Student: What is the target?

Tutor: It is an ImmA/IrrE family metallo-endopeptidase from Clostridium, possibly just one domain of the protein.

Student: Here is the target sequence: MLNHINILGINYKIKYLNDLIERENLYGEIDYHKQTIRIDESMRRDRKVRTLIHEILHGIMESLGYNDINCDEEKIQNISNALYLLLENNPKLLSLFSLR

And here is the starting design, a 63-residue minibinder: METAKEIVERYNSDPEFKAMHDIMYKYGKNVMDFRKSLRRLGYKGLTLEDVEYVYDYVKEQNQ

This is the structural model for those sequences.
């Protein structure tokens, strides 16, 4: 599983926790101050990836200063779902970045 | 509660922080949405009462 990600020049550490849902009622959570992304470990892999993309999108919008979009969980969820499906259905898109 | 008052002080003194929360209120976001947003900004350990205090203050400013 991915452990670090650079979002627009800012490095985030990704932590997988067994009790995030139980303790905080959250599937995942970005923290801009600590530069961490927490993901609940108990979820299936596809759910973890969808949750990770959701939190990454918050990170992107925060860095861009798009507070109106970033405060709208429904739009963040809808955009992140669209991005998940785009990437899942078009694996050759990611292959473009390998240059091999 | 002391943390809630610190957040309200920031709301009153930081125009960007104010604008963010005014936008959230105007878009119909609820107390739990405020909790999630505040946690992303580093405010952990807020009780429901703390978040409700902040939410109610922002609501009053936007009447």
């Amino acid at each position: 599983m991915l452990n670090h990600i650079n979002i627009l020049g800012i490095n985030y550490k990704i932590k997988y926790l067994n009790d995030l849902i139980e303790r905080e009622n959250l599937y995942g959570e970005i923290d801009y101050h600590k530069q961490t992304i927490r993901i609940d470990e108990s979820m299936r892999r596809d759910r973890k990836v969808r949750t990770l993309i959701h939190e990454i999108l918050h990170g992107i919008m925060e860095s861009l200063g798009y507070n109106d979009i970033n405060c709208d969980e429904e739009k963040i969820q809808n955009i992140s779902n669209a991005l998940y499906l785009l990437l899942e259905n078009n694996p050759k898109l990611l292959s473009l970045f390998s240059l091999r | 509660m002391e943390t809630a008052k610190e957040i309200v002080e920031r709301y009153n003194s930081d125009p960007e922080f104010k604008a963010m929360h005014d936008i959230m209120y105007k878009y119909g976001k609820n107390v739990m949405d405020f909790r999630k947003s505040l946690r992303r900004l580093g405010y952990k350990g807020l009780t429901l009462e703390d978040v409700e205090y902040v939410y109610d203050y922002v609501k009053e400013q936007n009447q």

Which site are we looking at?

Tutor: On the target, it spans Glu24 and Leu26, a stretch from Glu29 to His33, Arg38, His58, and much of the segment from Asn67 to Glu73. All the structures and binding effects we discuss are computed, not measured. The starting design has no reliably predicted position on the target.

Student: The first mutant carries Lys44→Glu, in a binder loop. What happens?

Tutor: Predicted binding is reduced. The edit reverses a charge, but neither version docks convincingly, so no contact explains the drop.

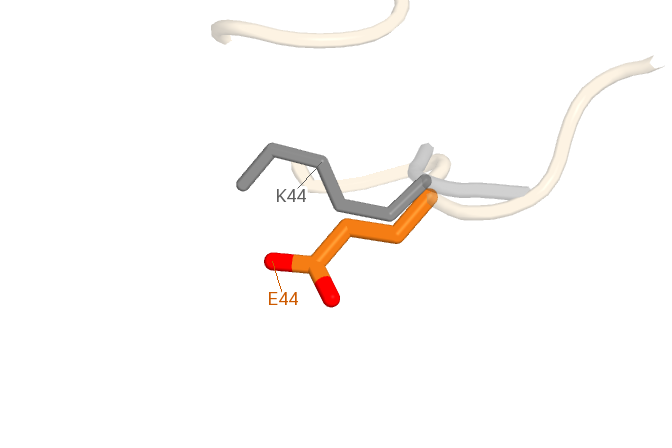
Lys44→Glu is overlaid on the mutant's pose with no target residue near enough to draw; close-ups show the old side chain in gray, the new in orange and target residues in blue. In every panel, a dashed line is a polar contact in that particular model; some don't hold up in repeat predictions, and the text doesn't count them.

Student: What about Arg39→Asn, in the binder's third helix?

Tutor: It scores below the starting design in the predictions. A long, positive side chain becomes short and neutral, though the placement is too uncertain to say what is lost.

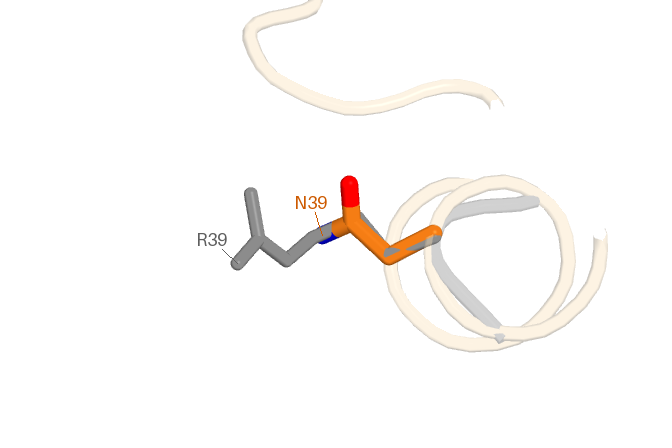
Arg39→Asn is overlaid on the mutant's pose, with no target residue close enough to draw.

Student: And Arg40→Ser, next door?

Tutor: This mutant is less likely to bind, by the model. Serine gives up arginine's reach and charge, but again there is no dependable interface to inspect.

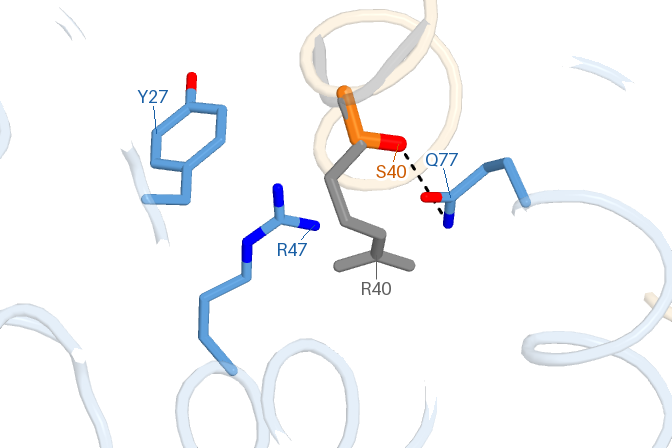
Arg40→Ser is overlaid on the mutant's pose, with target Tyr27, Arg47 and Gln77.

Student: Arg40→Lys keeps the charge. How does it fare?

Tutor: Predicted affinity is lower. The docking is still unresolved, so this only suggests that charge is not all arginine offers here. We keep the starting sequence.

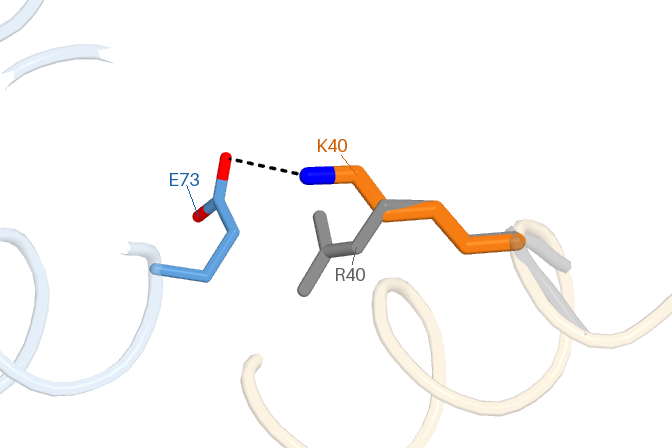
Arg40→Lys is overlaid on the mutant's pose, with target Glu73.

Student: What does His21→Phe do, in the second helix?

Tutor: Predicted binding is greatly improved, and this becomes the working design. The binder now has a defined position on the target, yet Phe21 makes no consistent contact with it. Perhaps the more hydrophobic ring steadies the binder's own helices and helps present other side chains, but that is an inference.

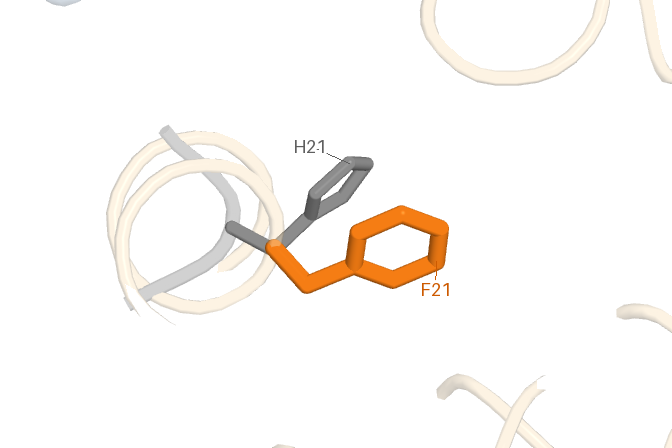
His21→Phe is shown, with no target residue close enough to draw.

Student: What if Arg40→Lys is made on this new background?

Tutor: The mutant is predicted to bind far more weakly. Binder Arg40 lies against target Ile30, Tyr32 and His58. It hydrogen-bonds to His58 and the Asn70 backbone, forms a salt bridge with Glu73, and shares a backbone-to-backbone hydrogen bond with Tyr32. Lysine retains only the packing with Tyr32 and His58, and binder Arg35 also loses a salt bridge to target Glu24. Lysine's single amino group probably cannot serve as many partners as arginine's broad guanidinium group.

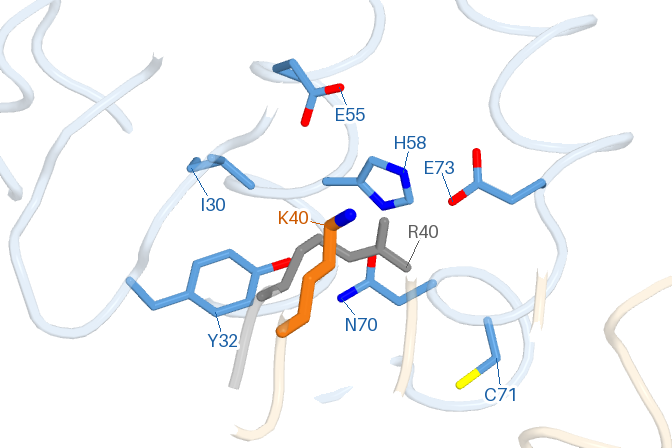
Arg40→Lys is shown with target residues including Ile30, Tyr32, His58, Asn70 and Glu73.

Student: How about Tyr27→Leu, in the binder's second helix?

Tutor: It scores below the working design in the model. Both side chains rest against target Asp68 and Cys71, so the contacts don't explain the difference. The shorter, branched leucine may cover that surface less well.

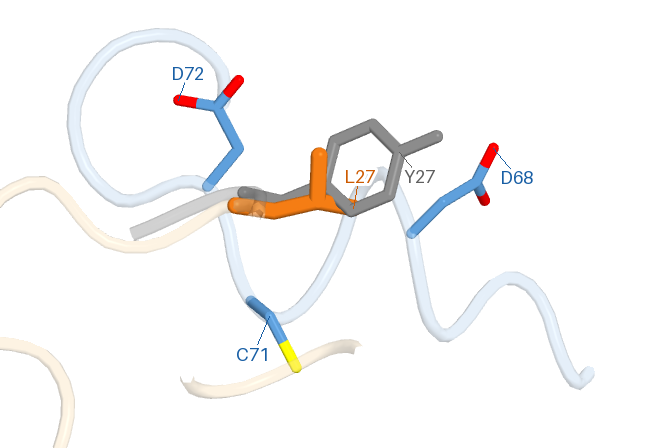
Tyr27→Leu is shown with target Asp68, Cys71 and Asp72.

Student: And Arg39→Lys?

Tutor: By the model, it is much less likely to bind. Binder Arg39 forms salt bridges with target Glu24 and Glu29 while lying against Leu26. With lysine, the binder no longer has a reliable placement. Spanning those glutamates seems to take arginine's shape as well as its charge.

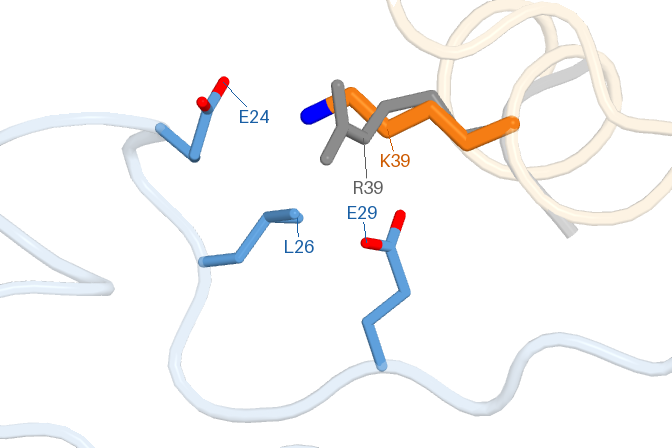
Arg39→Lys is overlaid on the working design's pose, with target Glu24, Leu26 and Glu29.

Student: What comes of Arg40→Leu?

Tutor: Predicted affinity is much lower. Leucine still touches target Tyr32 and His58, but the hydrogen bonds, the Glu73 salt bridge and the Ile30 contact disappear. Binder Lys36 gains a salt bridge with target Glu55, while Arg35 loses its own with Glu24. Hydrophobic packing alone appears insufficient at position 40.

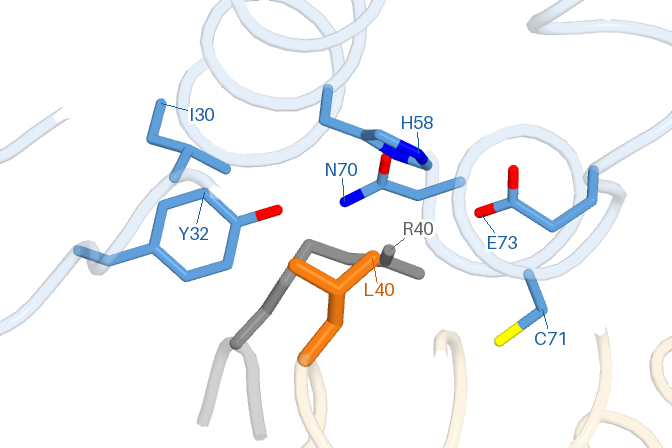
Arg40→Leu is shown with target residues including Ile30, Tyr32, His58, Asn70 and Glu73.

Student: Arg35→Thr is also in the third helix. What is the result?

Tutor: Predicted binding is sharply reduced. Binder Arg35 holds target Glu24 through both a salt bridge and a hydrogen bond to its backbone. With threonine, the docking becomes uncertain. A short, neutral side chain presumably cannot replace that hold, and threonine also suits helices less well.

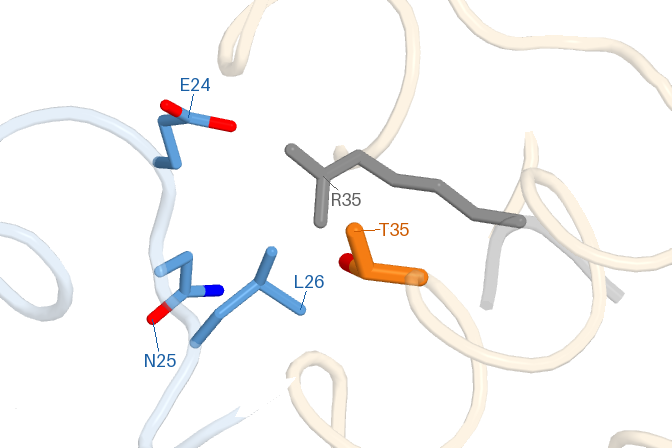
Arg35→Thr is shown with target Glu24, Asn25 and Leu26.

Student: And an aromatic side chain, with Arg40→Tyr?

Tutor: The model scores it far below the working design. Tyrosine keeps the packing with target Ile30, Tyr32 and His58, and hydrogen-bonds to Glu55 and His58. However, the Glu73 salt bridge and the bonds to the Tyr32 and Asn70 backbones are gone. The binder shifts, rearranging its second helix's contacts and breaking Arg35's salt bridge to Glu24. Filling the space apparently cannot replace arginine's polar network.

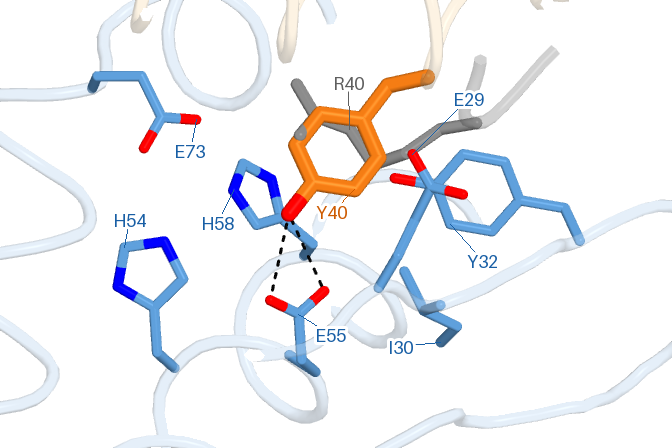
Arg40→Tyr is shown with target residues including Ile30, Tyr32, Glu55, His58 and Glu73.

Student: What does Lys36→His do?

Tutor: It is predicted to bind more weakly. Binder Lys36 lies against target Leu26 and Glu73, whereas histidine touches only Glu73. Binder Lys29 gains a salt bridge with target Asp72, but binder Asp33 comes near that same negative charge, and Arg35 loses its bonds to Glu24. Lysine's long, flexible chain may help keep this helix seated.

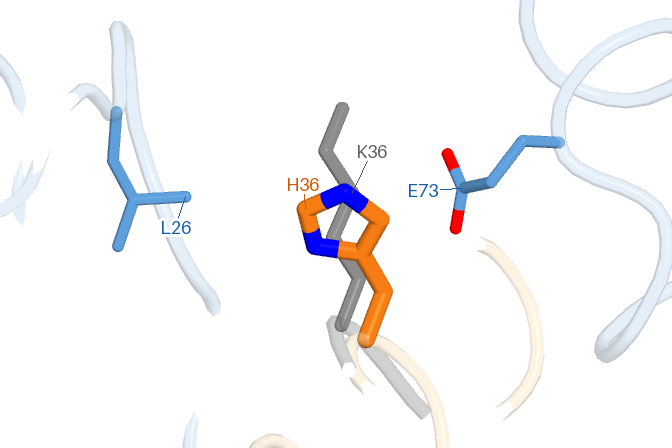
Lys36→His is shown with target Leu26 and Glu73.

Student: And Lys36→Leu?

Tutor: That mutant is far less likely to bind, according to the model, which can no longer place it with confidence. Leucine might seem a natural partner for target Leu26, but it lacks lysine's reach and its positive charge near Glu73. Histidine is also shorter and mostly neutral, so either property could matter.

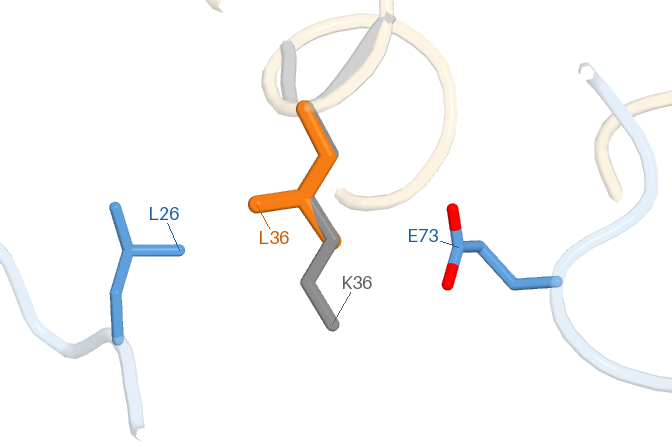
Lys36→Leu is overlaid on the working design's pose, with target Leu26 and Glu73.

Student: How does Arg39→Phe compare with the working design?

Tutor: Its predicted affinity is far lower. The ring keeps contact with target Leu26 but cannot form salt bridges with Glu24 or Glu29, and binder Arg35 loses its salt bridge too. This suggests that the acidic neighbors count for more than the hydrophobic contact.

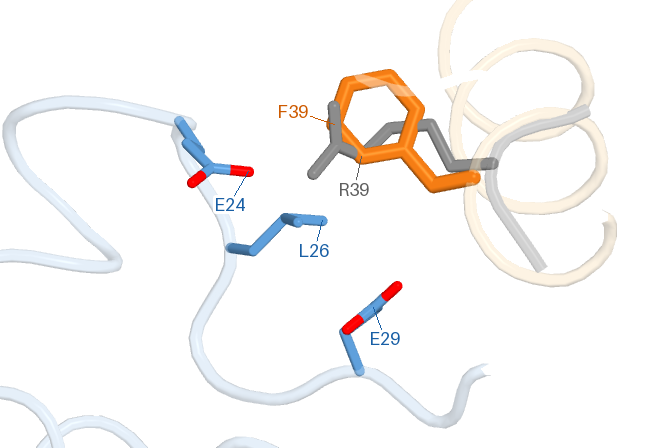
Arg39→Phe is shown with target Glu24, Leu26 and Glu29.

Student: What about Ala4→Pro, in the binder's first helix?

Tutor: It is predicted to bind more tightly, and it joins Phe21 in the working design. Neither alanine nor proline has a lasting contact with the target, so the interface doesn't explain the gain. Proline can be accommodated near the start of a helix, and might stiffen this end of the binder.

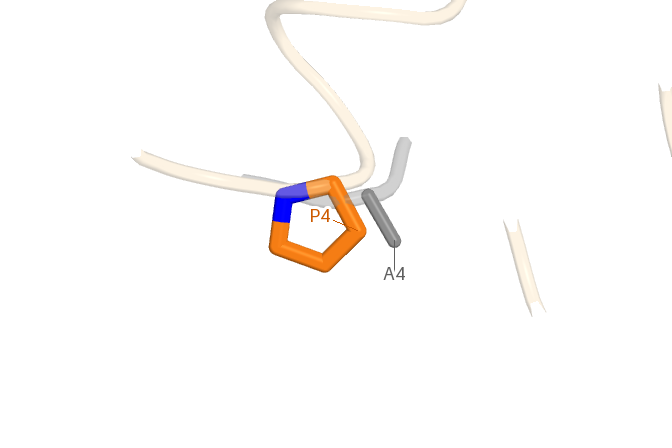
Ala4→Pro is shown, with no target residue close enough to draw.

Student: Back in the third helix, what happens with Ser37→Asp?

Tutor: Predicted binding is greatly reduced. Binder Ser37 only grazes target Cys71. Aspartate makes fuller contact, but puts a negative charge near target Glu73. Binder Arg40 loses its hydrogen bond to the Asn70 backbone, and Leu41 loses its packing with Tyr32. Repulsion or crowding probably disturbs these neighbors.

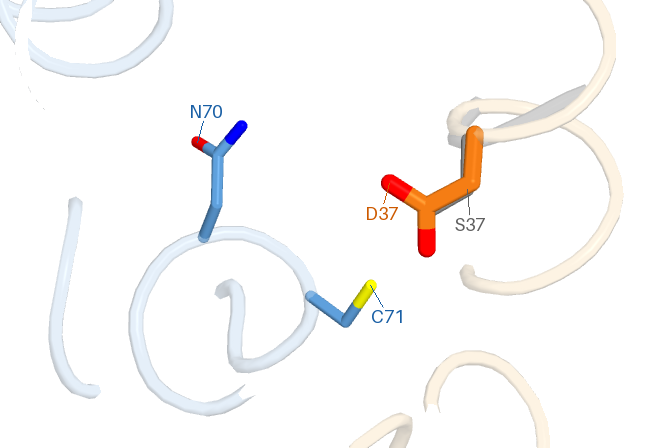
Ser37→Asp is shown with target Asn70 and Cys71.

Student: And Arg39→His?

Tutor: It scores far below the working design in the predictions. Histidine touches target Leu26 and hydrogen-bonds to Glu29, but arginine's salt bridges are lost, as is the one from binder Arg35 to Glu24. Binder Leu41 also slips off target Tyr32. As with the other replacements, histidine seems unable to tie Glu24 and Glu29 together.

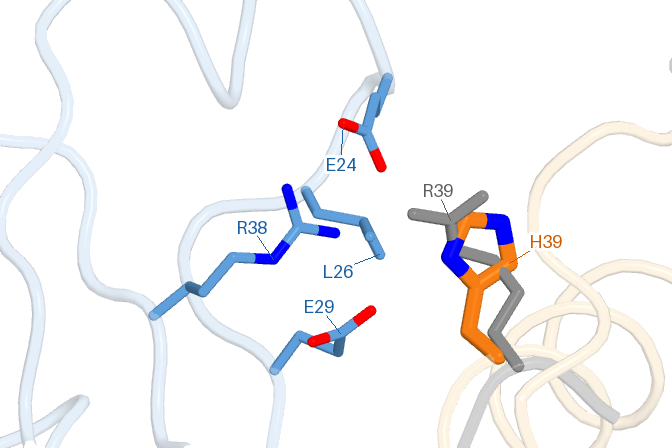
Arg39→His is shown with target Glu24, Leu26, Glu29 and Arg38.

Student: Tyr27→Phe removes just a hydroxyl. What follows?

Tutor: Predicted binding is essentially unchanged, and the working design keeps tyrosine. Phenylalanine stays against target Asp68 but not Cys71. Elsewhere, binder Leu41 loses a backbone hydrogen bond to target His33, and binder Arg39 comes near the like-charged target Arg38, with little net effect. The hydroxyl appears dispensable.

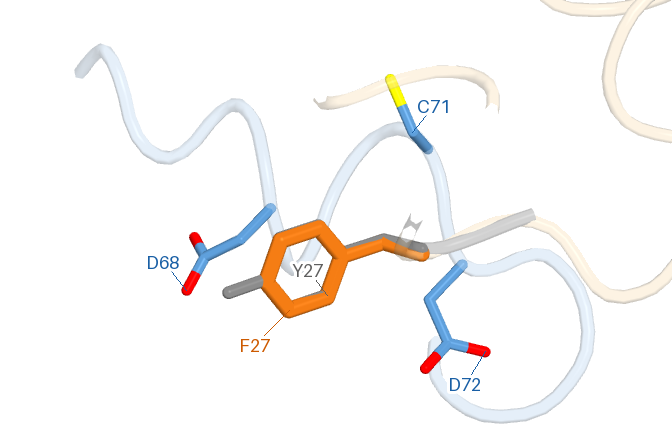
Tyr27→Phe is shown with target Asp68, Cys71 and Asp72.

Student: And Tyr27→Met?

Tutor: Predicted affinity is about the same, so tyrosine stays. Methionine keeps the contacts with target Asp68 and Cys71 and also reaches Asp72. A ring seems unnecessary here. Given leucine's result, length or shape may matter more than aromatic character.

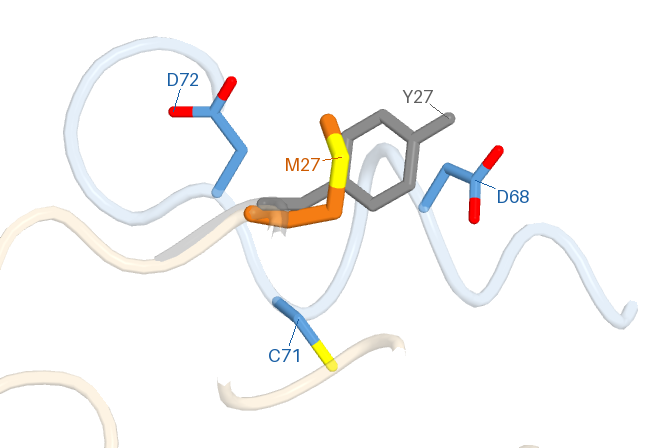
Tyr27→Met is shown with target Asp68, Cys71 and Asp72.

Student: Which design is best overall?

Tutor: The one carrying His21→Phe and Ala4→Pro. It is far more likely to bind than the start, by the model, and its interface is confidently predicted, although neither edited residue steadily touches the target. Its sequence is: METPKEIVERYNSDPEFKAMFDIMYKYGKNVMDFRKSLRRLGYKGLTLEDVEYVYDYVKEQNQ

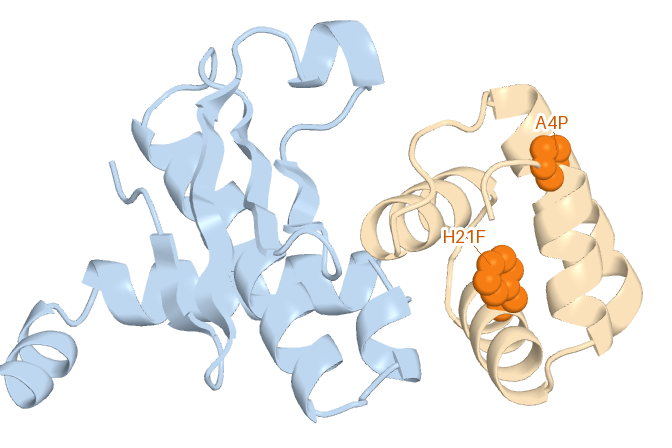
The final complex is shown with the target in pale blue, the binder in pale orange, and the side chains changed by Ala4→Pro and His21→Phe as orange spheres.

Student: So what does this target want from a binder?

Tutor: The predictions favor a positively charged third helix facing the target's acidic groups. Binder Arg35 holds target Glu24, Arg39 spans Glu24 and Glu29, and Arg40 lies among Ile30, Tyr32 and His58 while bonding to Glu73 and the Asn70 backbone. Between them, position 36 does best with lysine, reaching Leu26 and Glu73.

Binder Leu41 adds contacts with target Tyr32 and His33, and Lys44 forms salt bridges with Glu29 and Asp31. On the second helix, Met20, Ile23, Met24 and Tyr27 cover the target's Asn67, Asp68 and Cys71, though of these only position 27 is varied. It accepts tyrosine, phenylalanine or methionine, and does less well with leucine. Away from the interface, the model prefers Phe21 and Pro4, possibly for their effect on the binder's own fold.

The predictions argue against shortening or neutralizing the third helix's positive side chains, and against placing an acidic residue at position 37, beside target Glu73. At positions 39 and 40, they favor arginine itself, with even lysine a poor substitute.